Interviewer: What surface of the target does the binder cover?

Designer: A mostly hydrophobic patch of helices, strands and loops on a Marinilabiliaceae protein annotated as polyketide cyclase / dehydrase and lipid transport. The binder is a nanobody. None of these designs has been made or tested, so structures and outcomes alike are predictions.

Interviewer: The target sequence is: MTRFESEIKDVNQPASAIYQVLSNFDNFDHLLPEDKISNWQSFGDSCRFEVVGLGQFGLKIVNKDADKMVKYTADGSVPFNFFLWVQLKEIDSSTTKIKVTLDADLNPMLKMVASGPLKKFVGLLAEAIASHTY

The starting nanobody is: QVQLQESGGGLVQAGGSLRLSCAASGSIKNIAVTGWYRQAPGKLRELVAAISNKGDTMYADSVKGRFTISRDNAKNTVYLQMNSLKAEDTAVYYCNALKRVFFFFEDYWGQGTQVTVSS

Numbering sequentially along each chain, where do they meet?

Designer: The binder's Val33, Leu47, Ala50, Asn96 and Leu98 gather around the target's helical Met109. Its CDR3 loop also reaches the target's Val51 and Leu54 on the strands and Pro117 and Phe121 on the helical side.

Interviewer: Estimate whether threonine in place of the binder's Ser52 improves, impairs or maintains binding.

Designer: It likely improves predicted binding. This CDR2 serine only grazes the target's Met112 and Val113. Threonine rests against Met112, and the binder's Leu47 gains contact with the target's Pro108. The added methyl group plausibly fills a little space beside the methionine. This candidate becomes the running best.

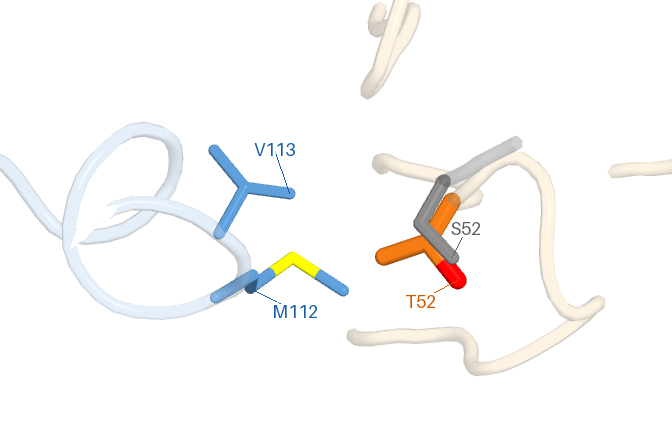
Threonine in place of Ser52 near the target's Met112 and Val113, with the old side chain gray, the new one orange and target residues blue. Here and below, any dashes link polar atoms that lie close in one sampled model; the description keeps to bonds found in a majority of the models.

Interviewer: Your verdict on histidine in place of Phe103?

Designer: Detrimental, the prediction says. This CDR3 phenylalanine lies against the target's Pro117, Lys120, Phe121 and Leu124, whereas histidine meets Val51 instead. Some contacts form elsewhere, but others go, including the binder's Arg100 with the target's Pro117. A smaller, more polar ring seems a poor match for that greasy helical surface. Phe103 stays.

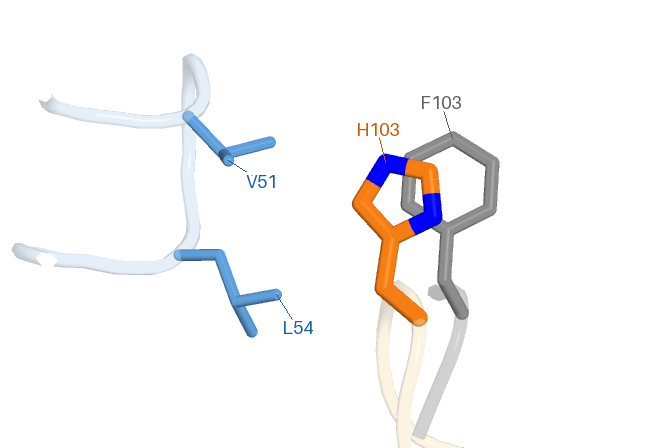
Histidine in place of Phe103, with the old binder laid onto the new pose and the target's Val51 and Leu54 drawn.

Interviewer: Help me understand how leucine in place of Phe105 affects recognition of the target.

Designer: Predicted recognition suffers badly. Phe105, in CDR3, covers the target's Leu110, Val113 and Ala114, and with leucine no reliable binding arrangement emerges. Leucine is hydrophobic too, so I infer that the ring's size or flat shape matters. The substitution is dropped.

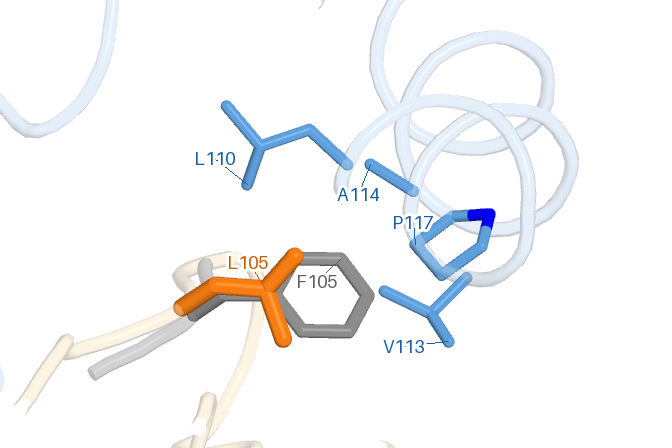
Leucine in place of Phe105, with the target's Leu110, Val113, Ala114 and Pro117.

Interviewer: What happens to affinity with proline in place of Ala50, tyrosine in place of Asn96 and isoleucine in place of Ala97, all together?

Designer: Predicted affinity falls sharply. Ala50 in CDR2 and Asn96 in CDR3 both touch the target's Met109, while the binder's Ala97 has no consistent contact. The altered binder cannot be placed with confidence. Proline could distort its strand, or the larger side chains could crowd the methionine, but no single substitution can be blamed. None is kept.

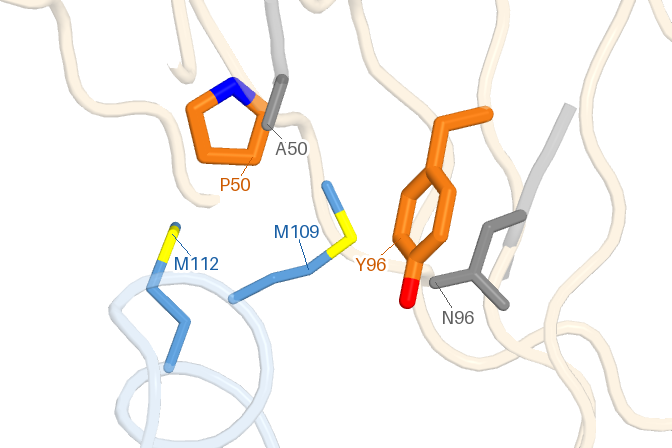
Proline in place of Ala50 and tyrosine in place of Asn96, with the target's Met109 and Met112.

Interviewer: How does serine in place of Phe103 compare with the running best?

Designer: It probably underperforms. The ring's contacts with the target's helical surface disappear and the binder shifts. Serine's backbone hydrogen-bonds to that of the target's Gln56, but the binder's Ala50, Met58 and Arg100 lose their contacts with the target's Met109, Pro108 and Pro117, respectively. As with histidine, new contacts apparently cannot replace a large nonpolar ring, so Phe103 remains.

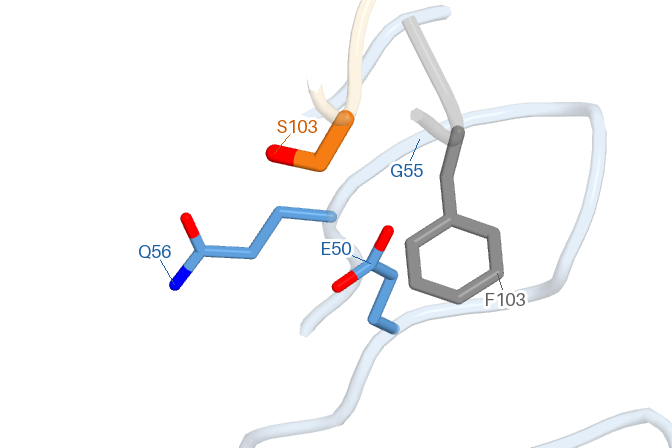
Serine in place of Phe103, with the old binder laid onto the new pose and the target's Glu50, Gly55 and Gln56 drawn.

Interviewer: Would leucine in place of Thr57 improve, impair or maintain binding?

Designer: It likely maintains predicted binding. Either side chain at this CDR2 position merely brushes the target's Met112. The binder's Ala50 picks up that methionine, while its Met58 loses the target's Pro108. Extra hydrophobic bulk presumably offers little where it is hardly buried. The running best is unchanged.

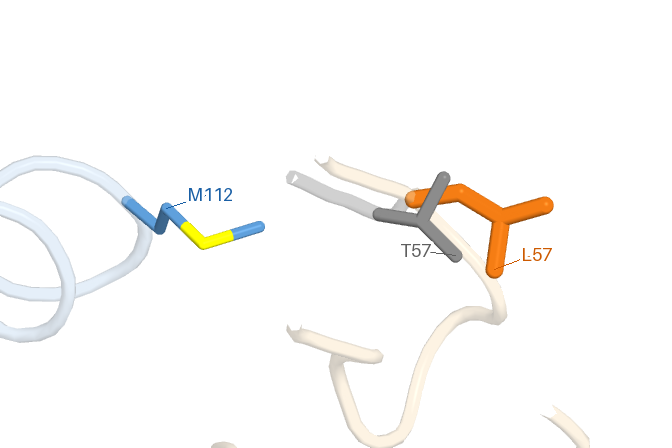
Leucine in place of Thr57, with the target's Met112.

Interviewer: And the verdict on isoleucine in place of Val101?

Designer: Strongly beneficial, as modelled. From CDR3, valine touches the target's Leu54, while isoleucine also reaches Val51 and Gly53. The binder's Lys99 now leans on Leu54 and hydrogen-bonds to the Gly53 backbone, and its Phe102 gains the target's Pro33. The binder's Phe103 and Phe104 give up the target's Lys120 and Leu54, respectively. One extra carbon seems to seat the whole loop better against the strands. This is the new running best.

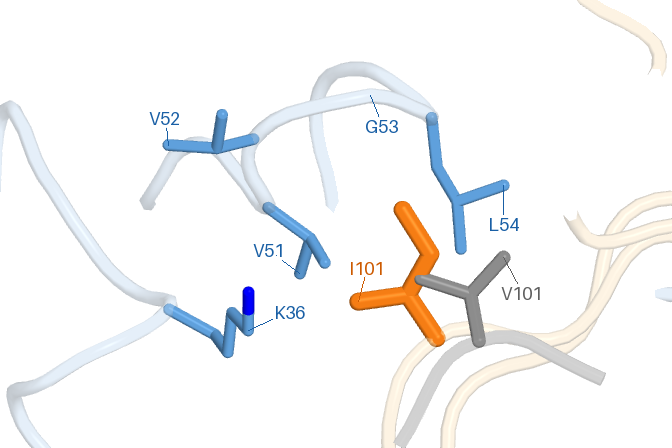
Isoleucine in place of Val101, with the target's Lys36, Val51, Val52, Gly53 and Leu54.

Interviewer: I wonder how recognition responds to serine in place of Lys29, arginine in place of Asp56 and tyrosine in place of Leu98.

Designer: Predicted recognition improves. Position 29, in CDR1, has no lasting target contact either way. In CDR2, aspartate only skims the target's Met112, whereas the longer arginine lies along it and hydrogen-bonds to its backbone. In CDR3, tyrosine keeps leucine's contacts with the target's Met109 and Leu110, adds Pro79 and hydrogen-bonds to Asn107. A ring with a polar tip suits such a mixed site, though the credit cannot be divided among the substitutions. All three carry forward.

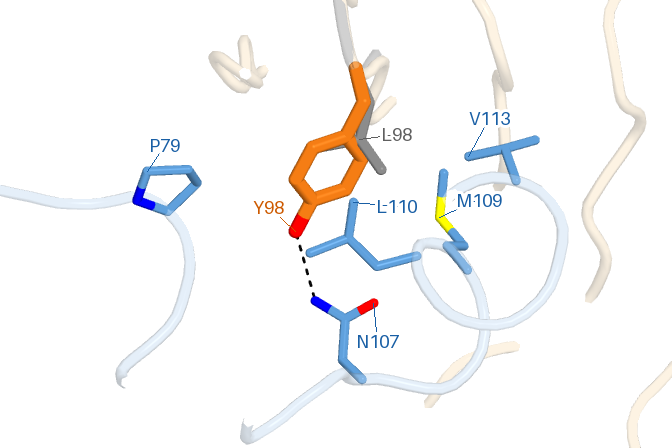
Tyrosine in place of Leu98, with the target's Pro79, Asn107, Met109, Leu110 and Val113.

Interviewer: Evaluate the effect on affinity of arginine in place of Phe104.

Designer: Computed affinity decreases steeply. This CDR3 ring sits against the target's Phe49, Val51 and Phe57, and arginine retains only Phe57. The binder also loses the hydrogen bond from its Lys99 to the target's Gly53, and its Phe103 leaves the target's Pro33. A flexible, charged side chain probably fits these nonpolar strands poorly and unsettles its neighbours. Phe104 is retained.

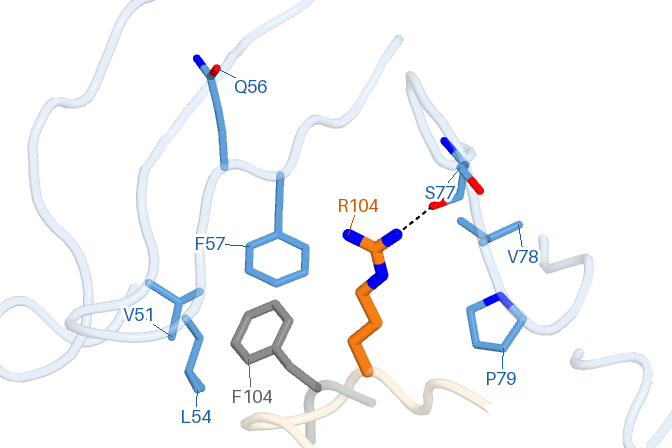
Arginine in place of Phe104, with target residues including Val51, Leu54, Phe57 and Pro79.

Interviewer: How does leucine in place of Met58 measure up to the running best?

Designer: It probably matches it. Both residues at this CDR2 position contact the target's Pro108 and Met112, so a similarly sized hydrophobic side chain appears to do the same job. With no clear gain, the binder keeps Met58.

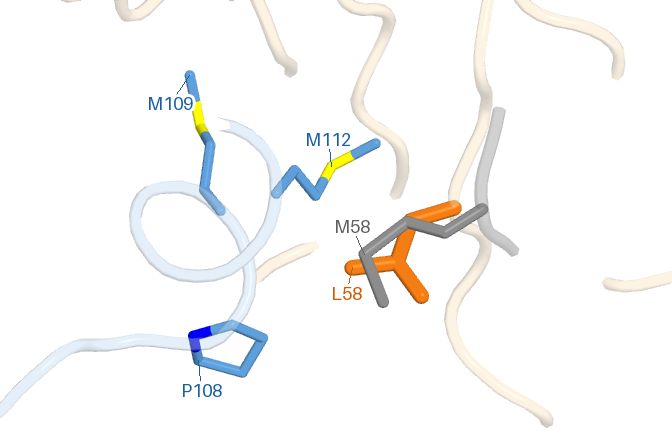
Leucine in place of Met58, with the target's Pro108, Met109 and Met112.

Interviewer: Estimate what serine in place of Arg56, phenylalanine in place of Asn96 and arginine in place of Tyr98 do to binding.

Designer: Together they likely impair predicted binding severely. In the running best, Arg56 holds the target's Met112, Asn96 touches its Met109, and Tyr98 spans its Pro79, Asn107, Met109 and Leu110. This candidate has no dependable docking arrangement. Lost contacts, crowding or a buried charge could each contribute, and the combination cannot separate them. It is set aside.

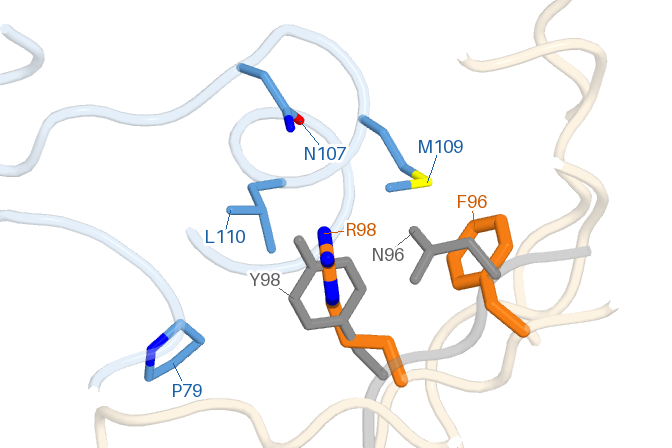
Arginine in place of Tyr98 and phenylalanine in place of Asn96, with the target's Pro79, Asn107, Met109 and Leu110.

Interviewer: Verdict on proline in place of Phe102?

Designer: Predicted to be very detrimental. Phe102, in CDR3, rests on the target's Pro33 and Lys36, while proline makes only glancing contact with Val51 and Leu54. The binder moves, its Lys99 lets go of the target's Gly53 and Leu54, and its Thr52 loses the target's Val113. Proline both removes the aromatic ring and restricts the backbone, and either could disturb the loop. Phe102 stays.

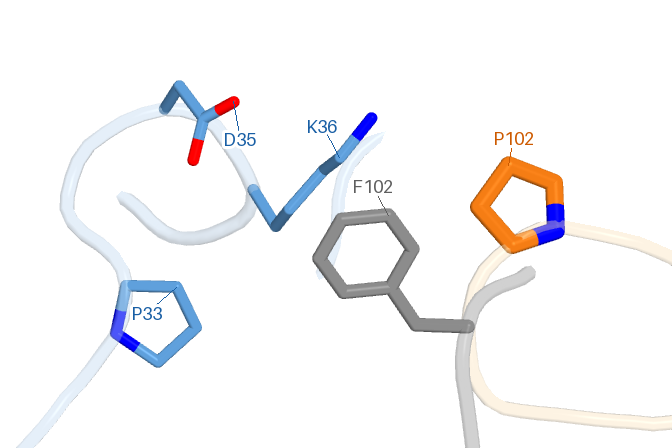
Proline in place of Phe102, with the target's Pro33, Asp35 and Lys36.

Interviewer: Could you explain how leucine in place of Ile31 affects recognition?

Designer: It looks essentially the same in the prediction. Neither residue at this CDR1 position consistently touches the target, which fits an indifferent result. The binder's Ile101 loses contact with the target's Gly53, apparently at little cost. The substitution is not adopted.

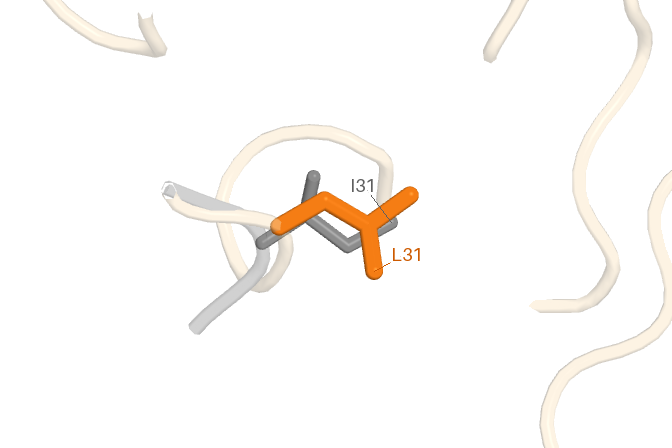
Leucine in place of Ile31, with no target residue close enough to be drawn.

Interviewer: What does methionine in place of Arg56 do to affinity?

Designer: There is no discernible effect on predicted affinity. Methionine still lies against the target's Met112 but makes no hydrogen bond to its backbone. That suggests the bond and the charge are dispensable if a long side chain keeps the contact. Arg56 remains in the running best.

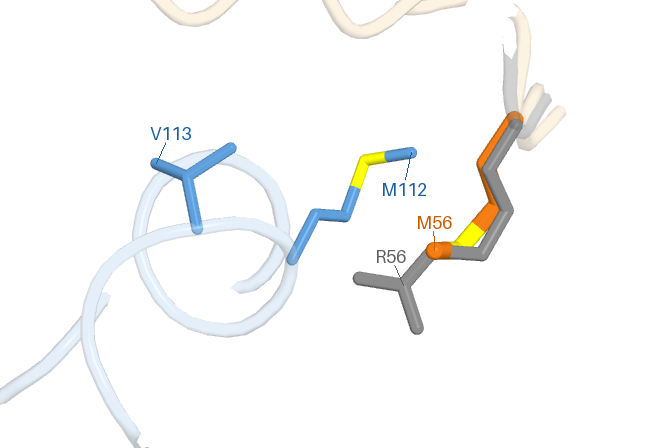
Methionine in place of Arg56, with the target's Met112 and Val113.

Interviewer: Evaluate arginine in place of Tyr98, on its own, against the running best.

Designer: It probably underperforms by a wide margin. Tyrosine packs against the target's Pro79, Met109 and Leu110 and bonds to Asn107, but arginine yields no trustworthy complex. Both leucine and tyrosine are accommodated here, so the site seems to need a largely nonpolar occupant. This substitution alone could account for the earlier setback that included it, though that does not clear its companions. Tyr98 stays.

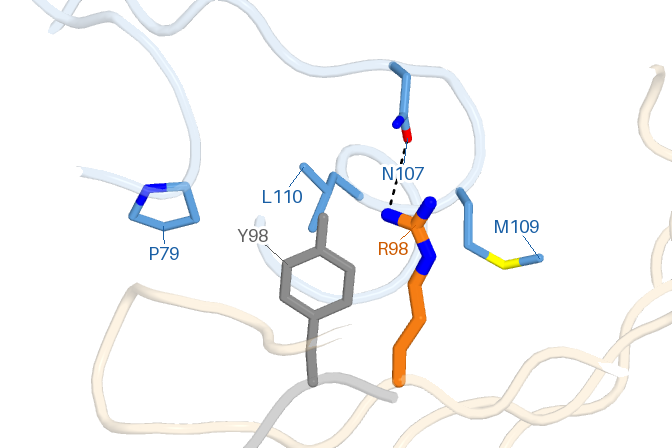
Arginine in place of Tyr98, with the target's Pro79, Asn107, Met109 and Leu110.

Interviewer: Which design comes out best overall?

Designer: The one with serine in place of Lys29, threonine in place of Ser52, arginine in place of Asp56, tyrosine in place of Leu98 and isoleucine in place of Val101. It is predicted to bind far better than the starting nanobody, with a confidently modelled interface.

Its sequence is: QVQLQESGGGLVQAGGSLRLSCAASGSISNIAVTGWYRQAPGKLRELVAAITNKGRTMYADSVKGRFTISRDNAKNTVYLQMNSLKAEDTAVYYCNAYKRIFFFFEDYWGQGTQVTVSS

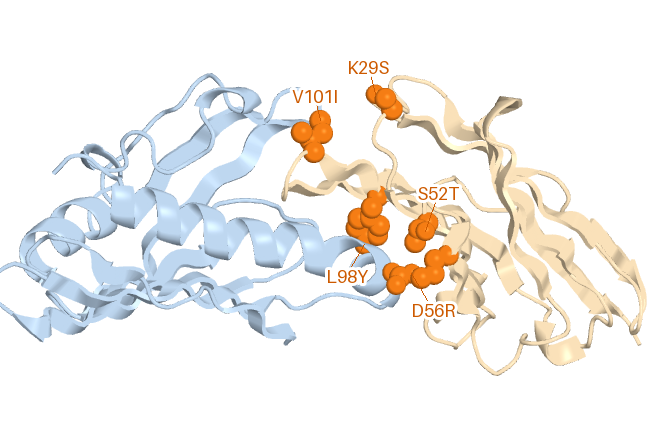
The whole final complex, with the target pale blue, the binder pale orange and side chains that differ from the start as orange spheres.

Interviewer: So what does this target want from a binder?

Designer: The predictions favor a hydrophobic, aromatic CDR3 bridging the target's helices and strands. That means binder Ile101 against target Val51 and Leu54, Phe102 against Pro33 and Lys36, Phe103 against Pro117 and Phe121, Phe104 against Phe49, Val51 and Phe57, and Phe105 against Phe80, Leu110, Val113 and Ala114. Binder Tyr98 fits beside target Met109 and Asn107, although its gain over leucine is never isolated.

Around the target's Met112, they favor threonine over serine at binder position 52, and accept arginine or methionine at 56 and methionine or leucine at 58. Binder positions 31 and 57 tolerate leucine without benefit.

They disfavor arginine at binder positions 98 and 104, proline at 102, histidine or serine at 103, and even leucine at 105. Bulky rings at 96 also call for caution, though they appear only alongside other substitutions.